A phenylalanine stands out from a β-sheet of the target, S-adenosylmethionine decarboxylase proenzyme from an Armatimonadota bacterium. The site around it mixes hydrophobic side chains with histidines and charged groups, and a 75-residue minibinder covers it with two helices and an N-terminal loop. All structures and binding effects described here are computed predictions, and none is an experimental finding.

Target sequence: MPTQSTTPINGKGVGRQLIMECWECNDKIYSREAIEEALREAVRRANATLLATYVHEFEPYGVSAVAVNAESHIFIHTWPEMGYIAFDAFTCGDHAIPEEAARVIKEVFQPRRVKTYELLRGHWP

Starting binder: QSHYELKFKDPELEKRFKKAFKKAIKETPKFLKKLRELGGEDTDDEDLNDPIRPFFEAQDPLEDLFLEAIKEQQQ

Predicted starting complex, target first:
Amino acid sequence: MPTQSTTPINGKGVGRQLIMECWECNDKIYSREAIEEALREAVRRANATLLATYVHEFEPYGVSAVAVNAESHIFIHTWPEMGYIAFDAFTCGDHAIPEEAARVIKEVFQPRRVKTYELLRGHWP
Amino acid sequence: QSHYELKFKDPELEKRFKKAFKKAIKETPKFLKKLRELGGEDTDDEDLNDPIRPFFEAQDPLEDLFLEAIKEQQQ
């Protein structure tokens, strides 16, 4: 079925995109510092090497942050007034464990409802 | 536990990065809405790929721009 239709847009090749939505998160969702710490820990737990982070803060609340690793990236987007987080981890290679990154987010922000999606990004050798 | 916050030396690189980052932020809610509508399973990859392509296209350039900025910052 997914035999040849997907092409790496930027040359990244085959990878996993793990998407997680979190609802009814605790009040750490308001803290840029908590979000940055969670993001760094998520990279570590995913067995990836952090290269850099970037954070954008919205008015009056909310953060969009990204960690870029050697062959992956992790985004976290928060809507604190809704108690909501969108988490998005793209990983390549056989060493990365994006499920562990997602687990860190759940441990820190303690959502009462979670939904997870996985997409495979693949194409020819 | 290092703090790796990205900084930019070249204003033009910063502009390109922020534009790409804003695009990725903008596409994320559209993508999430589509995933919820599809139910997230029993869908062929082809069906998901069509509605999801803008999301991937918005994110994919960021890694190269990040690496460029990191190298510039270290010099």

That phenylalanine, the target's F75, meets binder residues F21, Q59 and L62. Q59 also hydrogen-bonds to the target's Q17, H73 and D88. On one side, the binder's Y4 and L6 pair backbone to backbone with target T53, and binder F66 covers the adjoining surface. On the other, binder R36 forms a salt bridge with target E21. Each design is made from the running best, initially this starting binder, and its mutations are kept only if it takes that place.

With L35Y+F66T, the binder is far less likely to bind, by the model. No reliable pose emerges, so only the old contacts can be read: L35 lies against the target's I19 and Y117, and F66 spans its A52, T53, Y54, V66 and V68. A small, polar threonine probably covers that patch poorly, though the tyrosine may share the blame.

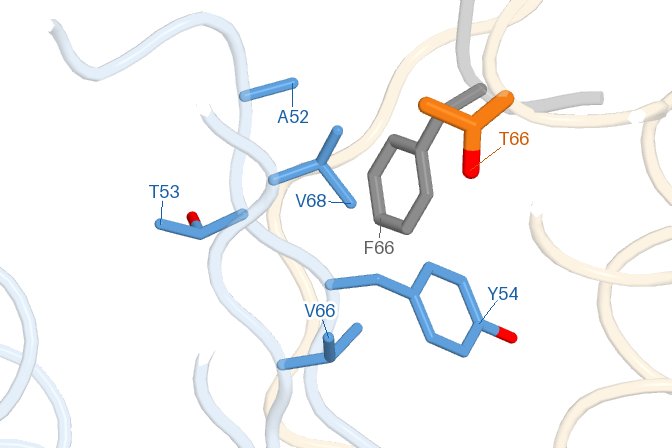
F66T, laid onto the earlier pose beside target A52, T53, Y54, V66 and V68, with the old side chain gray, the new one orange and target residues blue. Each close-up shows one of several predicted models, with close polar atoms joined by dashes; the discussion ignores those that don't recur across predictions.

P29I+F55L comes out ahead in the prediction and becomes the running best. Proline only grazes the target's W79, whereas isoleucine rests against it and should also suit a helix better. Position 55 is marginal before and after, with leucine just brushing target D88. Nearby, binder L32 gains contact with the target's W79 and A86, which suggests a snugger fit around the tryptophan, although neither mutation is tested alone.

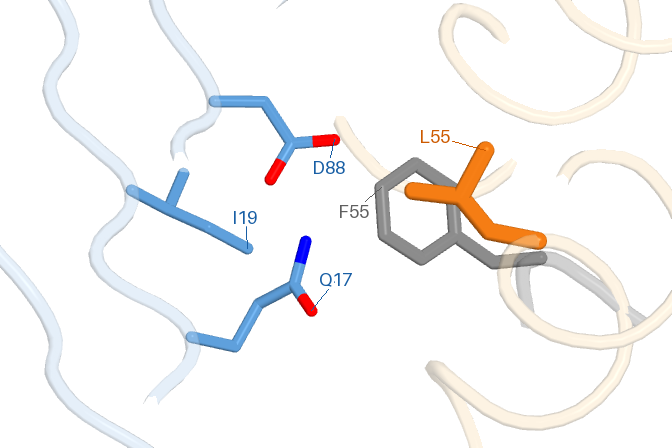
F55L, with target Q17, I19 and D88.

Predicted affinity decreases sharply with D45N+Q59K. Neither new residue holds on to the target. D45 had hydrogen-bonded to the backbone of target E118, and Q59 to the target's H73, D88 and R121 while lying on F75. A glutamine amide both donates and accepts hydrogen bonds, so lysine, whose side chain only donates, is plausibly a poor match for such mixed partners.

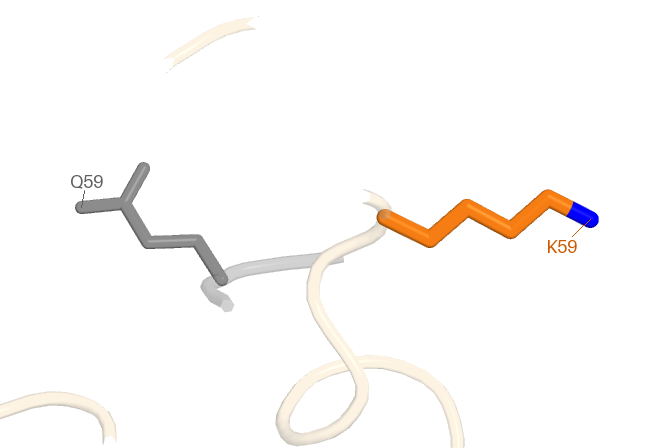
Q59K, with the old binder laid onto the new pose and no target residue near enough to draw.

The design L6K+F21W+R36T falls far behind in the prediction. Tryptophan keeps most of F21's partners but loses target F75, and T36 gives up the salt bridge to target E21. The binder's loop also loses its backbone pairing with target T53, at both positions 4 and 6. With separate regions disturbed, no single cause stands out.

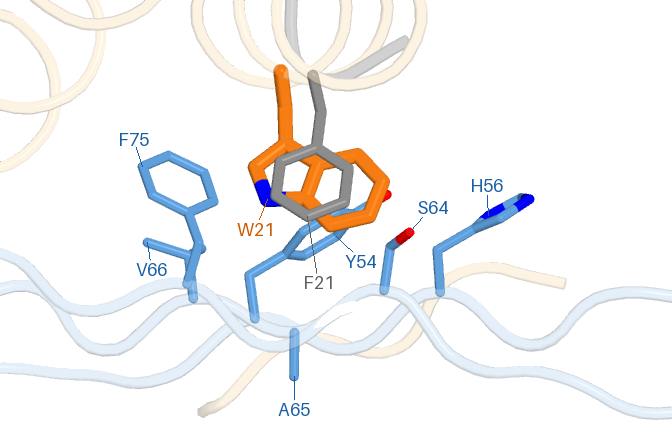
F21W, with target Y54, H56, S64, A65, V66 and F75.

L32I+D45R+N49F+L62Y is predicted to be strongly damaging. I32 trades the target's W79 and A86 for I19, and R45 leaves the target's Y117 and E118 for L120. F49 finds no lasting partner, while Y62 stays on target F75 and adds V66. The new contacts apparently fail to make up for those displaced.

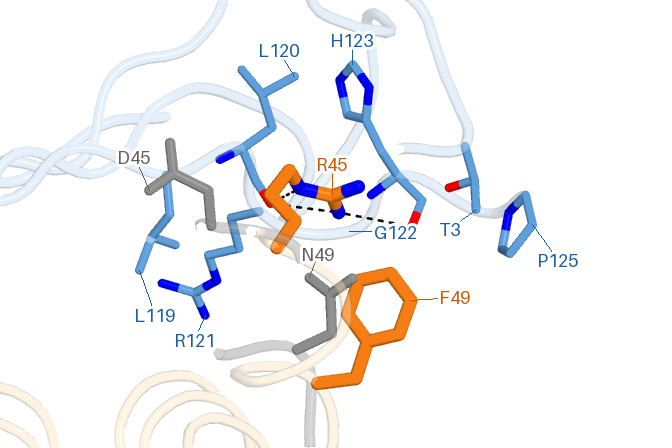
D45R+N49F, with the old binder laid onto the new pose, near target residues including L119, L120 and R121.

E5L+I25D+L48V+I52L leaves the binder much less likely to bind, by the model. D25 hydrogen-bonds to the target's S64 and H77 but lacks isoleucine's contact with F58, and burying a carboxylate may be costly. L5 cannot keep the salt bridge to target R32. Even the conservative mutations shed contacts, V48 with target Y117 and L52 with target I19.

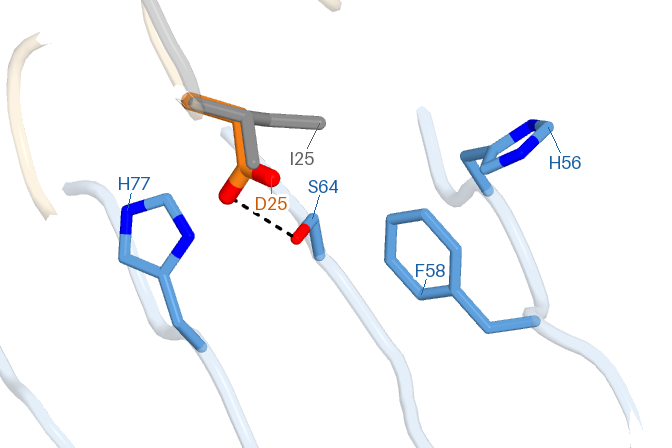
I25D, with target H56, F58, S64 and H77.

For I29Y+L32P, predicted affinity decreases steeply. Tyrosine still meets the target's W79, but P32 loses both W79 and A86, keeping only E21. Proline lacks the backbone NH that a helix needs, so distortion of the binder's first helix is a reasonable suspicion. Farther off, binder D45 lets go of target E118.

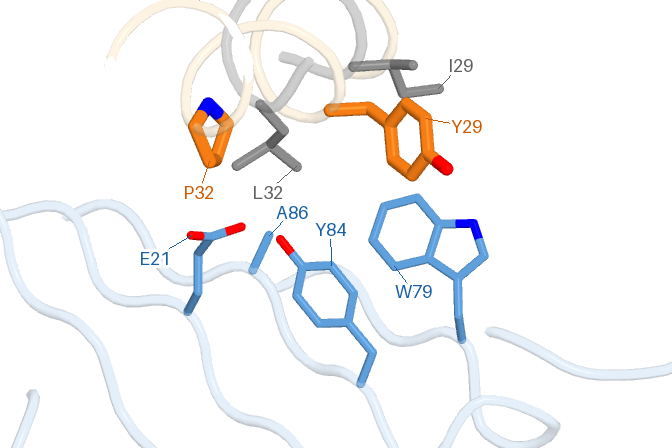
I29Y+L32P, with target E21, W79, Y84 and A86.

E5R+L6F+I52M+L62T comes out far behind in the prediction, and the model cannot place it with confidence. In the old pose, R5 would put a positive charge beside target R32, formerly a salt-bridge partner, and T62 would offer target F75 less hydrophobic surface. The other mutations reshape side chains that sat on the target's A52, I19 and L119. Any of these could contribute.

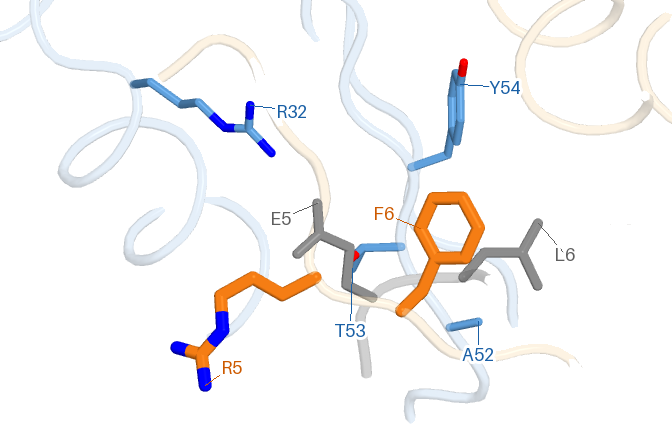
E5R+L6F, laid onto the earlier pose beside target R32, A52, T53 and Y54.

The combination F21V+L32R+R36D+N49S is predicted to be very damaging, and it too has no dependable pose. Valine is probably too small for the surface F21 covers, which includes the target's Y54, V66 and F75. Binder R32 brings charge to a spot beside target W79, and D36 would face target E21 with a like charge. N49 had little contact to lose.

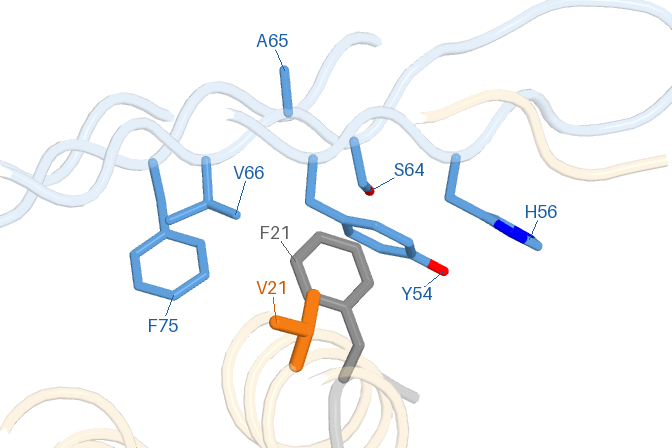
F21V, with target Y54, H56, S64, A65, V66 and F75.

With E5Y+L35D+N49E+I70K, the modelled chance of binding drops greatly. The binder's placement is uncertain, but the old contacts suggest reasons. Charged residues replace L35, which lay on target Y117, and I70, which lay on target L51 and A52. Tyrosine also removes the charge that paired with target R32.

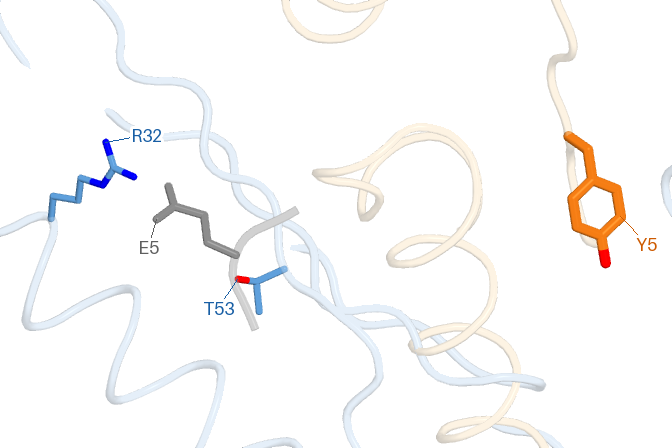
E5Y, laid onto the earlier pose beside target R32 and T53.

F56N+F66M+L67F increases predicted affinity, and all three mutations join the running best. N56 replaces ring packing against target Q17 with a hydrogen bond and stays on target R121. M66 covers less than phenylalanine did but retains the target's V66 and V68. Next to it, F67 settles on the target's L51 and V68, where leucine had hardly reached L51. The new ring may compensate for the one removed, though the individual effects cannot be separated.

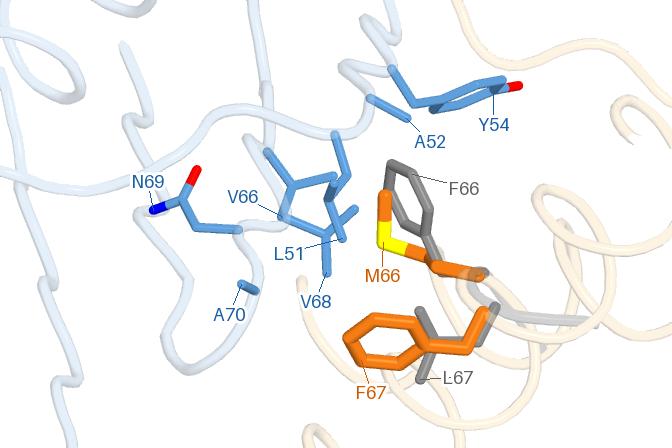
F66M+L67F, with target residues including L51, A52, V66 and V68.

L6R+L32F+Q59L+F67Y is much less likely to bind, by the model. The binder shifts on the sheet, and its loop loses the backbone pairing with target T53. L59 still touches the target's H73 and F75 but cannot make glutamine's hydrogen bonds. F32 leaves target W79 for a position against I19, E21, A86 and D88, and Y67 comes away from the target's L51 and V68. The lost hydrogen bonds plausibly outweigh the new ones at the binder's N-terminus.

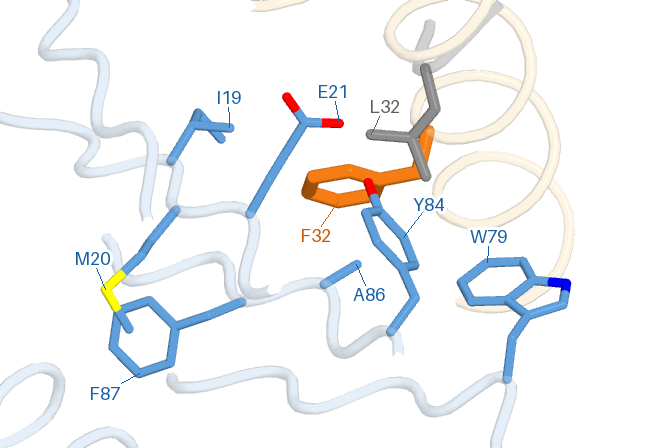
L32F, with target residues including I19, E21, W79 and A86.

I25R+T28Q+G40Y+N49I is predicted to be advantageous and takes over as the running best. R25 keeps contact with target F58, adds H77 and hydrogen-bonds to S64, as suits a long aliphatic stem with a polar tip. Where glycine offered only a backbone hydrogen bond to target Y117, Y40 lies along the target's K115, T116 and Y117 and hydrogen-bonds to E21. Q28 merely skims target H77, on which threonine had rested, and I49 has no stable partner. R25 and Y40 are therefore the likelier contributors, though this remains an inference.

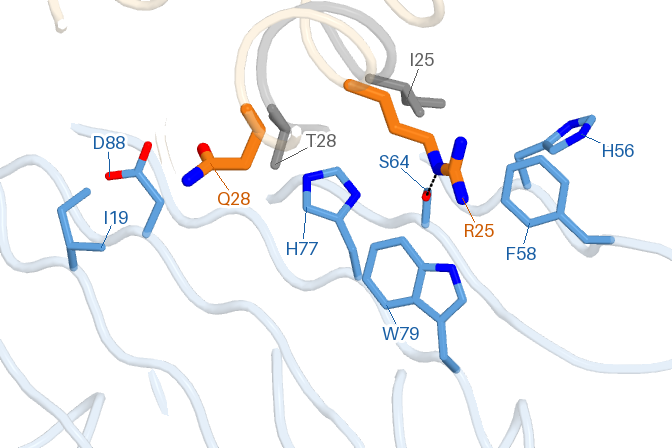
I25R+T28Q, with target residues including F58, S64, H77 and D88.

L35A+R53W comes out behind in the prediction. Position 53 makes no lasting target contact as either residue. Alanine at position 35 touches target Y117 but loses leucine's contact with I19, and binder R36 and Y40 give up some packing nearby. Thinner hydrophobic cover is a plausible cause, but an indirect effect of the tryptophan cannot be excluded.

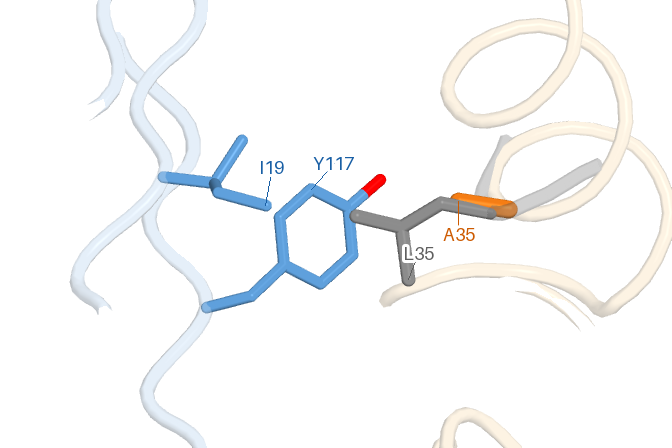
L35A, with target I19 and Y117.

E5V+T43L+I52A+Q59E brings a large decrease in predicted affinity. Glutamate has nearly the shape of glutamine, yet E59 loses the hydrogen bonds to the target's Q17, D88 and R121 and puts a negative charge near D88. A52 no longer reaches target L119, which L43 now meets, and position 5 stays peripheral. The pose moves, and binder Y40 loses much of its hold. Repulsion at position 59 is probably part of the explanation.

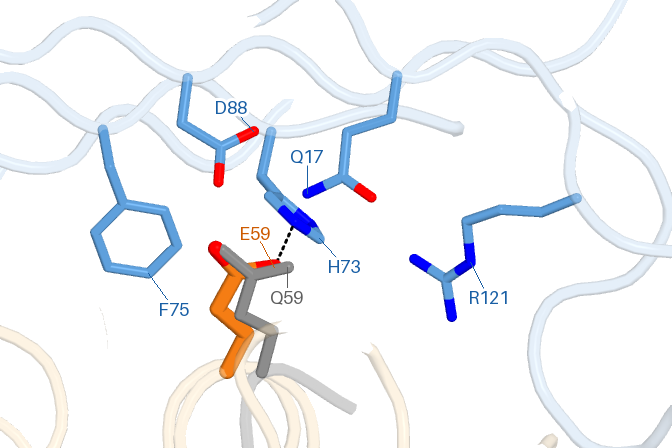
Q59E, with target Q17, H73, F75, D88 and R121.

The design E5I+L35Y+D44I+I52K is far less likely to bind, by the model, and yields no trustworthy pose. E5 and D44 were at the fringe of the interface, so suspicion falls on the other two positions. A bulkier tyrosine replaces the leucine on target I19, and a charged lysine replaces the isoleucine on target L119.

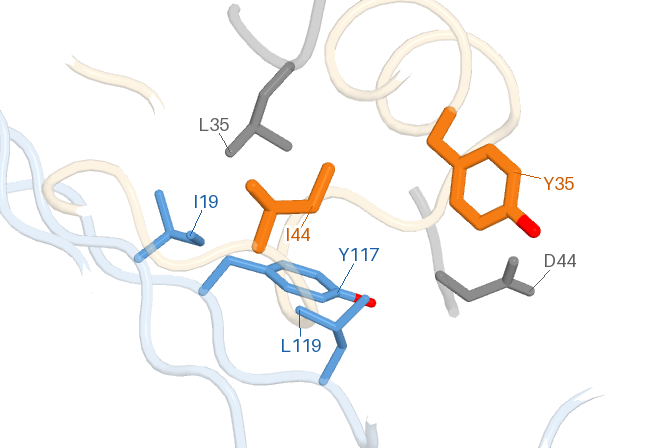
L35Y+D44I, laid onto the earlier pose beside target I19, Y117 and L119.

The best design overall carries I25R+T28Q+P29I+G40Y+N49I+F55L+F56N+F66M+L67F. It comes out far ahead of the start in the prediction, with a confidently modelled interface.

Final binder: QSHYELKFKDPELEKRFKKAFKKARKEQIKFLKKLRELGYEDTDDEDLIDPIRPLNEAQDPLEDLMFEAIKEQQQ

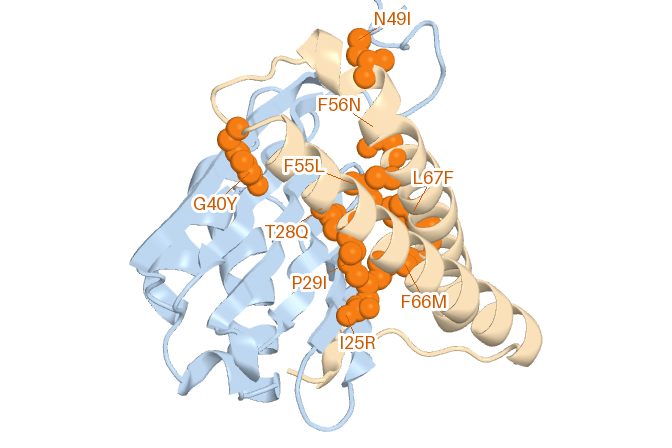
The whole final complex, with the target pale blue, the binder pale orange and side chains that differ from the start as orange spheres.

The predictions favor broad hydrophobic cover of this sheet, with polar groups matched to its polar residues. Because every mutation came with others, the preferences at single positions are inferred. Binder F21 supplies a ring over the target's Y54 and V66, binder L62 covers target F75, and binder M66, F67 and I70 share the target's L51, A52 and V68. Across the sheet, medium-sized aliphatic residues at binder positions 29, 32, 35, 48 and 52 suit the surface running from target W79 past I19 to Y117 and L119. The binder's Y4 and L6 maintain the backbone pairing with target T53.

Among polar contacts, the predictions favor a neutral glutamine at binder position 59, between the target's Q17, D88 and R121, with asparagine nearby at 56. They also favor binder R36 and Y40 around target E21, and a long side chain such as arginine at binder position 25, reaching the target's F58, S64 and H77. They disfavor designs that put a charge or a plain hydrocarbon at position 59, place proline at 32, set like charges against the target's E21, R32 or D88, or swap the hydrophobic anchors for small or charged residues.